User: The target is a DUF1844 domain-containing protein: MAESDAAHQAPAFPVTFSSFVISLGSSSLMLMGEKLDPQQQAVPVNLPQAKEIIDLLSVLEEKTKGNLTSEEQTVLRDMLYALRMKYVSLSSGK

The starting binder is a nanobody: QVQLQESGGGLVAAGGSLRLSCAASGNLDRIVFIGWYRQAPGKERELVASINPRGQINYADSVKGRFTISRDNAKNTVYLAMASLKPEDTAVYYCAAEEIVLSSGRGDFPLGKRYWGQGTQVTVSS

Here is the predicted structure of the unmutated complex.
């Protein structure tokens, strides 16, 4: 009932492992300056917070090893790759 | 492979209210954005209300205080509650969702893929 009346809450799509990873990783991308809709207001860049999310997802990768479906593994792997590449590009150019 | 189905449009008198619904189906795991757009005759399509990946809700200035975006997680449905409607709100309203594309390997990613519903007409008479 509270979820169906969530006019004052940030809505989310159904929670699955993959949608959780996508939601969390996309938040990190926005903190690194990415926009998914050119009309959407930009979020201020915050590299330290973006890095915290990358670290959290890295912990999830380790803790879920051997327990993910093929699709879940692909989503997590691809998201971490995208985040790490963007972070390195913005922080030091390694 | 995402489908969006809008409903709830119609004819309403100025000052009235409508509630639009957007039912989403298909593989929704990679959807990072959902929003409502509108296009009035002879005008460009414009963002009305959206929810970003951080869960922040944004409204166009012209609708702030009158429109409310919300969601029912159990039904994979996003709503636009429209109150105090004006003739200027007359438009086709579209639901849109953005899918993140992660596998390109290009340095300017992520690339988004946009899905649109068919649109629902809202007509506000004076």
């Amino acid at each position: 009932m509270a979820e169906s009346d969530a006019a004052h809450q940030a809505p989310a799509f159904p929670v699955t492992f993959s949608s959780f990873v996508i939601s969390l990783g996309s938040s990190s991308l926005m903190l690194m300056g990415e926009k998914l809709d050119p009309q959407q207001q930009a979020v201020p860049v915050n590299l330290p917070q973006a890095k915290e999310i990358i670290d959290l997802l890295s912990v999830l990768e380790e803790k879920t090893k051997g327990n993910l479906t093929s699709e879940e593994q692909t989503v997590l792997r691809d998201m971490l790759y995208a985040l790490r590449m963007k972070y390195v590009s913005l922080s030091s150019g390694k | 492979q995402v489908q969006l189905q809008e409903s709830g449009g119609g004819l309403v008198a100025a000052g009235g209210s409508l509630r639009l619904s957007c039912a989403a189906s298909g593989n929704l795991d990679r959807i990072v954005f959902i929003g409502w757009y509108r296009q009035a005759p002879g005008k460009e399509r414009e963002l009305v209300a959206s929810i970003n990946p951080r869960g922040q809700i944004n409204y166009a200035d012209s609708v702030k205080g009158r429109f409310t975006i919300s969601r029912d997680n159990a039904k994979n449905t996003v709503y636009l509650a429209m109150a105090s409607l004006k003739p200027e709100d007359t438009a086709v309203y579209y639901c849109a969702a953005e899918e993140i594309v992660l596998s390109s390997g290009r340095g300017d990613f992520p690339l988004g893929k946009r899905y649109w519903g068919q649109g629902t007409q809202v007509t506000v008479s004076s």

How does it sit?

Model: Every structure and binding outcome here is predicted, not measured. Numbering runs sequentially along each chain. The binder's CDR1 loop lies across target F13, I22 and L36, CDR2 reaches target P11 and S27, and CDR3 meets target D78 and M79. Binder Y37 and R114 hold target D37.

User: Trial 1 makes R30G, P53S and R114K. R30 and R114 form salt bridges with target E71 and D37, respectively, and P53 grazes target S23. Tighter or looser binding?

Model: Looser, as predicted. S53 meets target F13, but the pose shifts and both salt bridges vanish, which may explain the loss.

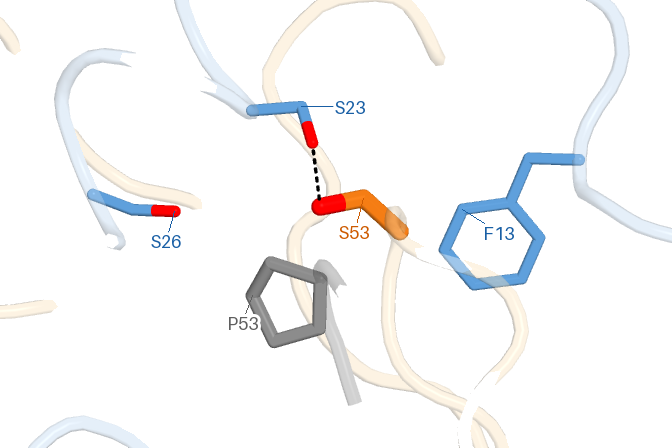
P53S near target F13 and S23, with the old binder overlaid on the new pose (old side chain gray, new orange, target blue). Throughout, dashed lines are the polar contacts of just the one model drawn; a bond that most other predictions lack is treated as absent in the text.

User: Trial 2 makes R30I, I100L and F109Y. R30 and I100 rest on target I22, and F109 brushes target E34. Is binding tightened or loosened?

Model: Loosened, by the look of the prediction. No reliable pose emerges to explain why.

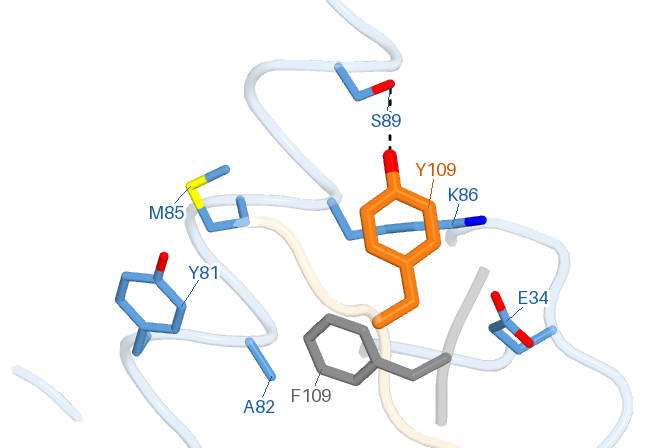
F109Y near target E34, A82 and K86.

User: Trial 3 makes F33E, I100V and P110E. F33 touches target D37, I100 touches target I22, and P110 has no stable partner. What happens to binding?

Model: It is predicted to deteriorate sharply. The pose is uncertain, though target E34 and D37 might repel the added negative charges.

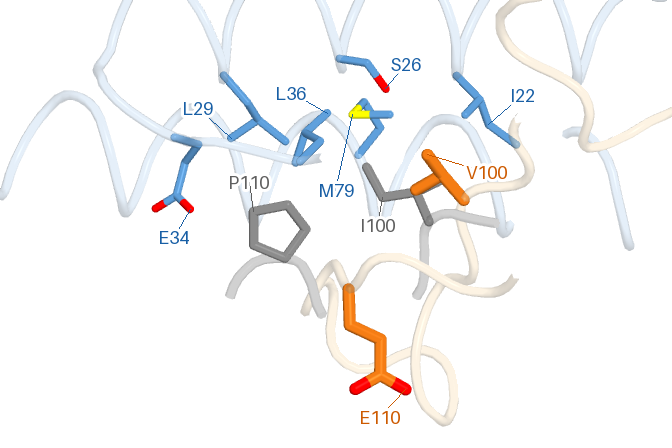
I100V and P110E near target I22, L29 and E34.

User: Trial 4 makes D29P, G55R and F109M. D29 hydrogen-bonds to target T16, while the others touch little. Does this strengthen the hold?

Model: No, modelled binding gets weaker. The pose shifts and P29 only skims the target, so the lost hydrogen bond may go uncompensated.

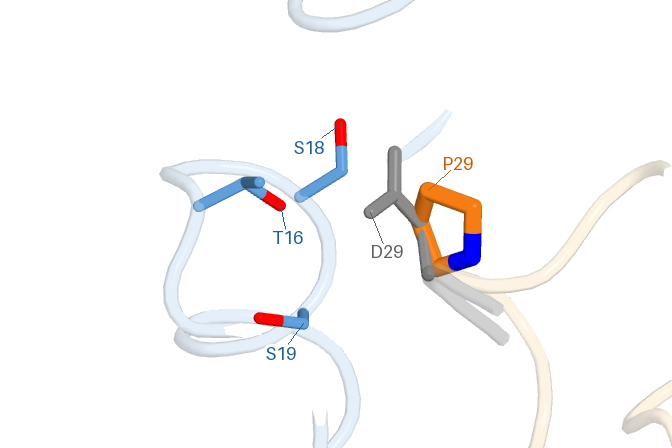
D29P near target T16, S18 and S19.

User: Trial 5 makes R30P, I31F and N52F. R30 contacts target I22 and E71, I31 meets target F13, and N52 grazes target M30. Tighter or looser?

Model: Much looser in the prediction, with no trustworthy pose. A proline beside a bulkier residue may distort CDR1.

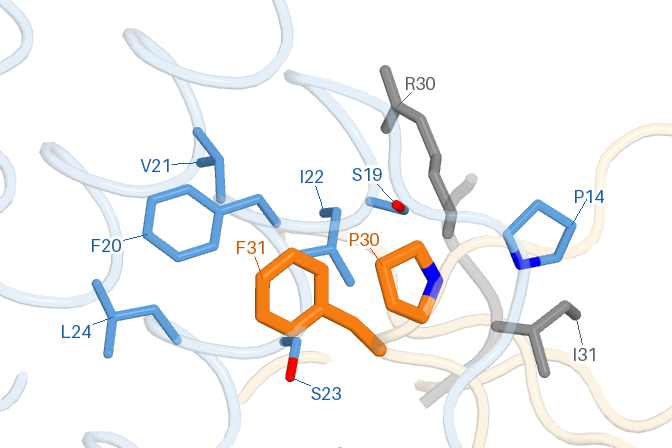
I31F and R30P near target P14 and I22, overlaid on the earlier design's pose.

User: Trial 6 makes V32W, I51M and R54S. The old residues contact target L36, P11 and S27, respectively. Is binding tightened or loosened?

Model: Greatly loosened, as computed. The placement is unreliable, but tryptophan may be too large here.

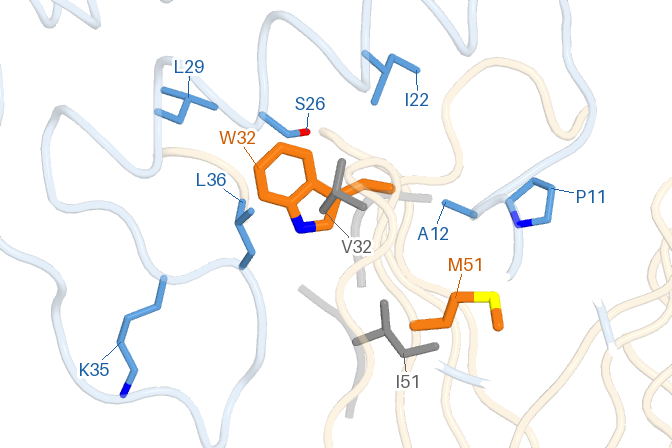
V32W and I51M near target P11 and L36.

User: Trial 7 makes R54L, E98T and D108P. R54 hydrogen-bonds to target S27, E98 brushes target L36, and D108 has no stable partner. What happens to binding?

Model: It is predicted to improve greatly, and this replaces the start as the working design. In a shifted pose, L54 lies against target S27, M30 and V43, T98 hydrogen-bonds to target D37, and P108 stays free. Nonpolar packing and removing an acid near target D37 may both help.

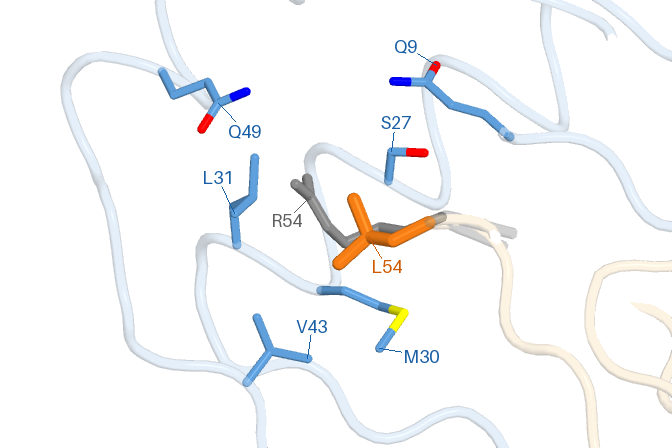
R54L near target S27, M30 and V43.

User: Trial 8 makes R30S, I31Y and S103R. R30 holds target I22 and E71, I31 meets target P11 and F13, and S103 hydrogen-bonds to target D78. Is the hold stronger?

Model: No, predicted binding gets much weaker. All three positions lose their firm contacts, the likely cause.

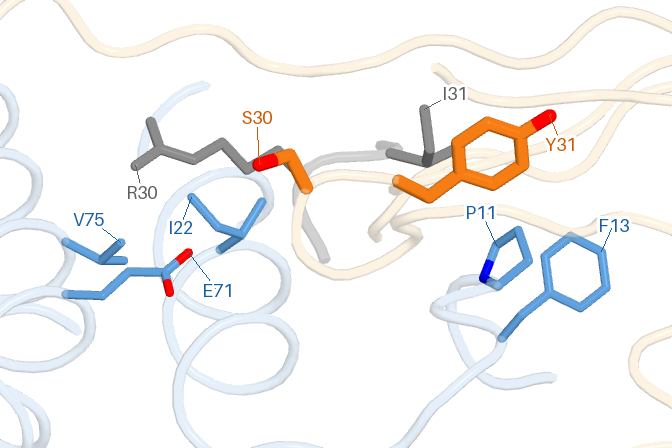
R30S and I31Y near target F13, I22 and E71.

User: Trial 9 makes T98Q, S103Y and G112I. T98 and S103 hydrogen-bond to target D37 and D78, and G112 skims target L36. Tighter or looser?

Model: Looser, as modelled. Q98 keeps its bond, but Y103 does not, and binder I100 and P110 leave target L36. Either loss could matter.

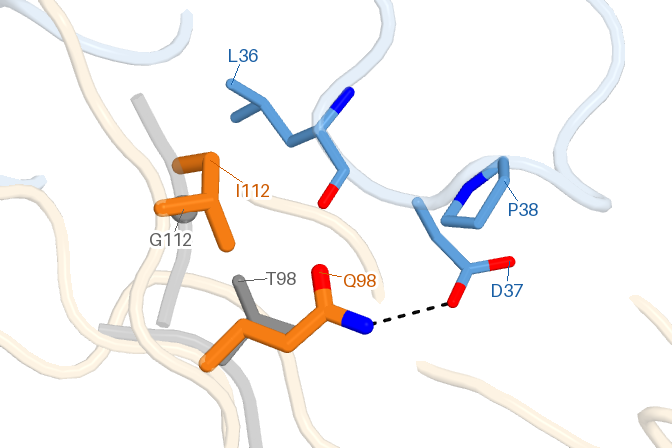
T98Q and G112I near target L36 and D37.

User: Trial 10 makes D29V, N52L and G112L. D29 contacts target T16, S18 and S19, N52 meets target M30, and G112 skims target L36. Is binding tightened or loosened?

Model: Tightened, the prediction suggests, making this the working design. V29 rests on target P14, S18 and S19, L52 on target Q40, and L112 on target L36. The framework gains backbone hydrogen bonds to target Q39. Together these seem to outweigh the lost bond to target T16.

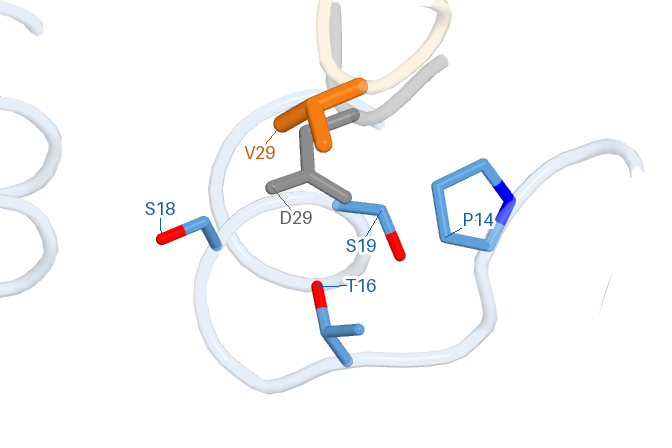
D29V near target P14, T16, S18 and S19.

User: Trial 11 makes P53S, I100L and R114K. P53 touches target S23, S26, M30 and L36, I100 meets target I22, and R114 pairs with target D37. What happens to binding?

Model: It is expected to improve, and the working design takes all three. S53 hydrogen-bonds to target S23, L100 spans target I22 and L29, and K114 keeps the salt bridge. All three appeared in losing trials, so their value probably depends on the accompanying mutations.

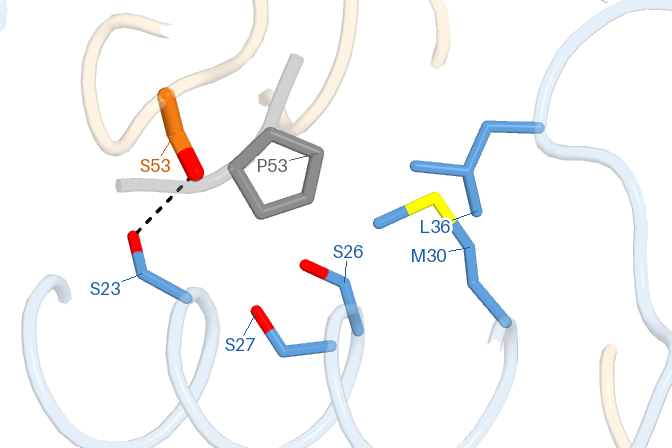
P53S near target S23, S26 and M30.

User: Trial 12 makes V29F, V32R and F109P. V29 meets target S18 and S19, V32 meets target S26 and L36, and F109 nestles among target L29, A82, L83 and K86. Does this strengthen the hold?

Model: No, computed binding is far weaker. F29 touches target P14 and R32 reaches target I22 and S23, but P109 makes no lasting contact. Uncovering that largely nonpolar patch is probably costly.

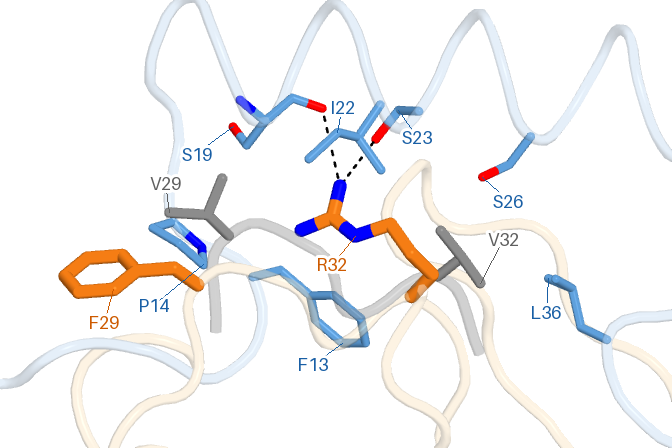
V32R and V29F near target P14, I22 and S23.

User: Trial 13 makes L28I, F33Q and P110E. L28 touches target P14, F33 covers target L36 and D37, and P110 meets target L29 and E34. Tighter or looser?

Model: Far looser, by prediction. I28 keeps its contact and Q33 hydrogen-bonds to target Q40, but E110 disengages, perhaps repelled by target E34.

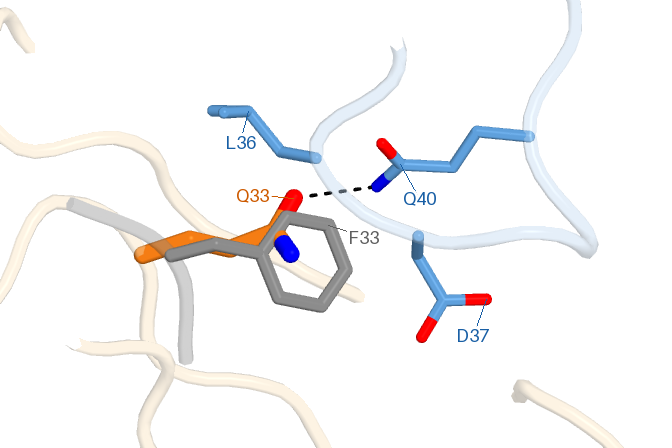
F33Q near target L36, D37 and Q40.

User: Trial 14 makes S53H, S104M and P110N. S53 hydrogen-bonds to target S23, S104 grazes target D78, and P110 meets target L29 and E34. Is binding tightened or loosened?

Model: Greatly loosened, as modelled. H53 and M104 both contact the target, but the pose shifts, the hydrogen bond goes and N110 detaches. Binder F109 also loses packing, so proline may help position it.

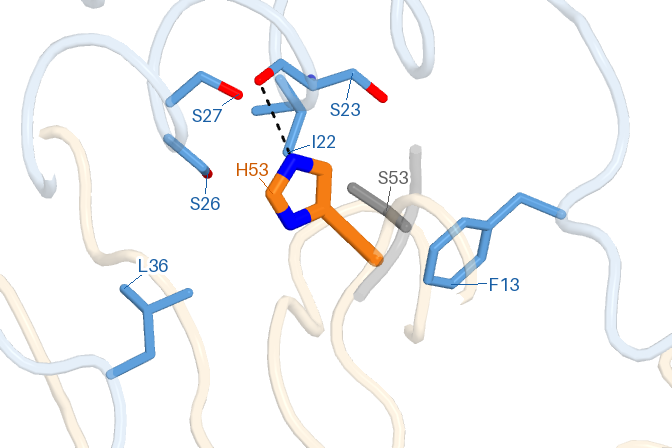
S53H near target S23, S26 and L36.

User: Trial 15 makes V32E, G105H and F109V. V32 meets target S26 and L36, G105 brushes target Y81, and F109 covers the patch around target A82. What happens to binding?

Model: It is expected to deteriorate badly. E32 keeps its neighbors, H105 has no stable partner, and V109 reaches only target A82. Reduced coverage and a charge against target L36 are both plausible causes.

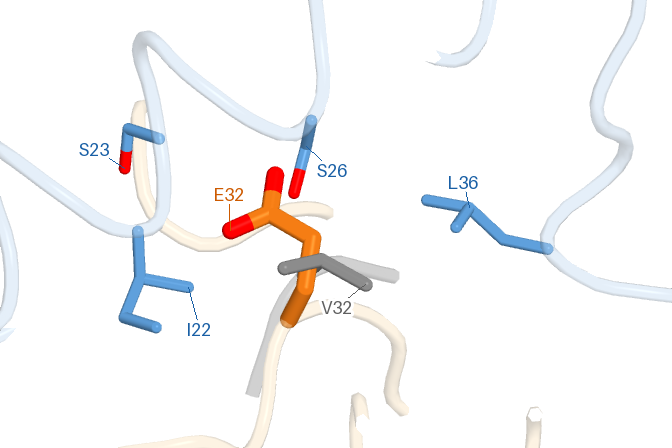
V32E near target S26 and L36.

User: Trial 16 makes F33G, R106M and P110I. F33 covers target L36 and D37, R106 is free, and P110 meets target L29 and E34. Is the hold stronger?

Model: No, it is predicted to be much weaker. I110 touches target L29 and A82, and M106 stays free. Glycine has no side chain to replace the ring's packing, which probably contributes.

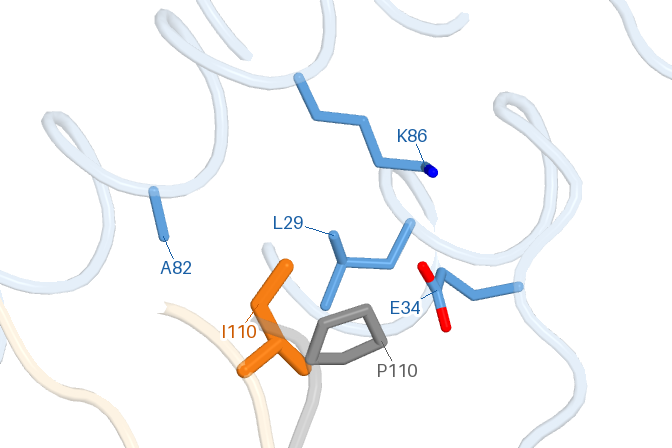
P110I near target L29, E34 and A82.

User: Trial 17 makes L54I, T98K and L100H. L54 touches target S23, T98 hydrogen-bonds to target L36's backbone, and L100 spans target I22 and L29. Tighter or looser?

Model: Much looser, as computed. I54 keeps its contact, and K98 gains a salt bridge to target D37 while binder K114 loses its own. H100 swaps nonpolar packing for a hydrogen bond to target S26, likely a poor trade.

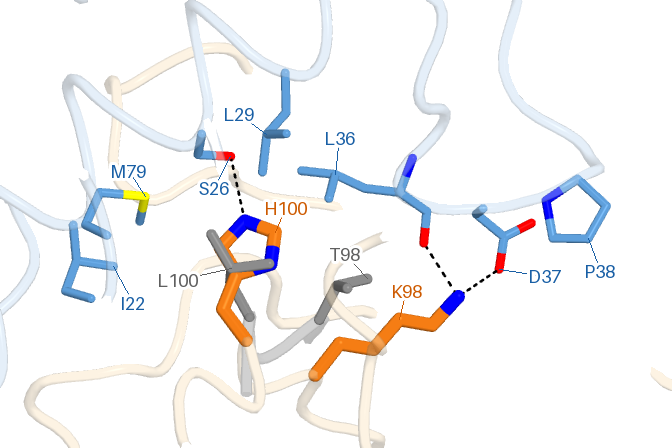
L100H and T98K near target I22, S26 and D37.

User: Trial 18 makes R30I, F33L and R106F. R30 rests on target I22, F33 covers target L36 and D37, and R106 is free. Is binding tightened or loosened?

Model: Loosened, going by the prediction. I30 keeps its contact and F106 finds none. L33 reaches only target L36, and binder T98 loses its hydrogen bond, as in the F33Q and F33G variants. The ring may therefore support that bond.

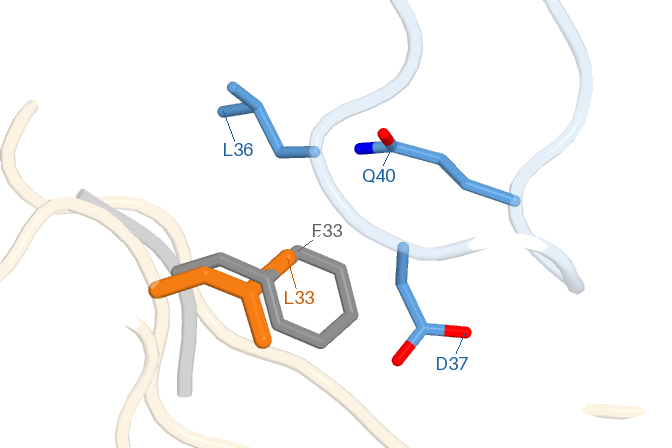
F33L near target L36, D37 and Q40.

User: Which design is best overall?

Model: The working design from trial 11, predicted to bind far better than the start. It carries D29V, N52L, P53S, R54L, E98T, I100L, D108P, G112L and R114K: QVQLQESGGGLVAAGGSLRLSCAASGNLVRIVFIGWYRQAPGKERELVASILSLGQINYADSVKGRFTISRDNAKNTVYLAMASLKPEDTAVYYCAATELVLSSGRGPFPLLKKYWGQGTQVTVSS

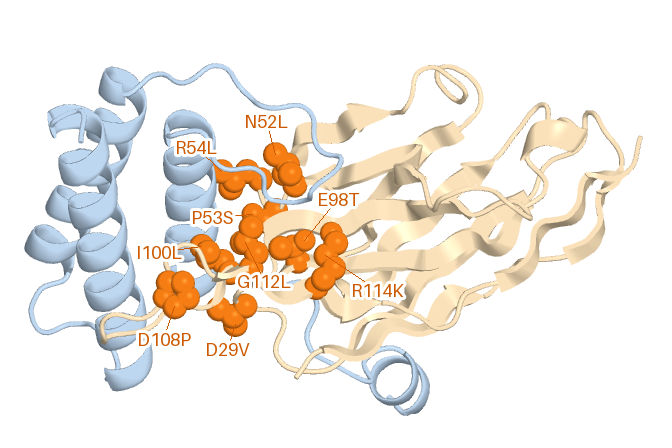
The final complex, with the target pale blue, the binder pale orange and mutated side chains as orange spheres.

User: What does this target want from a binder?

Model: Mutations came in threes, so individual roles are inferred. The predictions favor nonpolar packing on the target's helices: binder V29 on target S18 and S19, L52 on target M30, L100 and L102 around target I22, and the ring of F109 over target L29 and A82, with P110 beside it. They also favor surrounding target L36 with binder V32, F33 and L112.

The favored polar contacts are small hydroxyl side chains, binder S53 to target S23 and T98 to target L36's backbone, plus binder Y37 and a positive charge at 114 facing target D37. The predictions argue against shrinking binder F33 or F109, replacing P110, putting acids at 32, 33 or 110, and placing bulky residues at 32 or histidine at 53 or 100.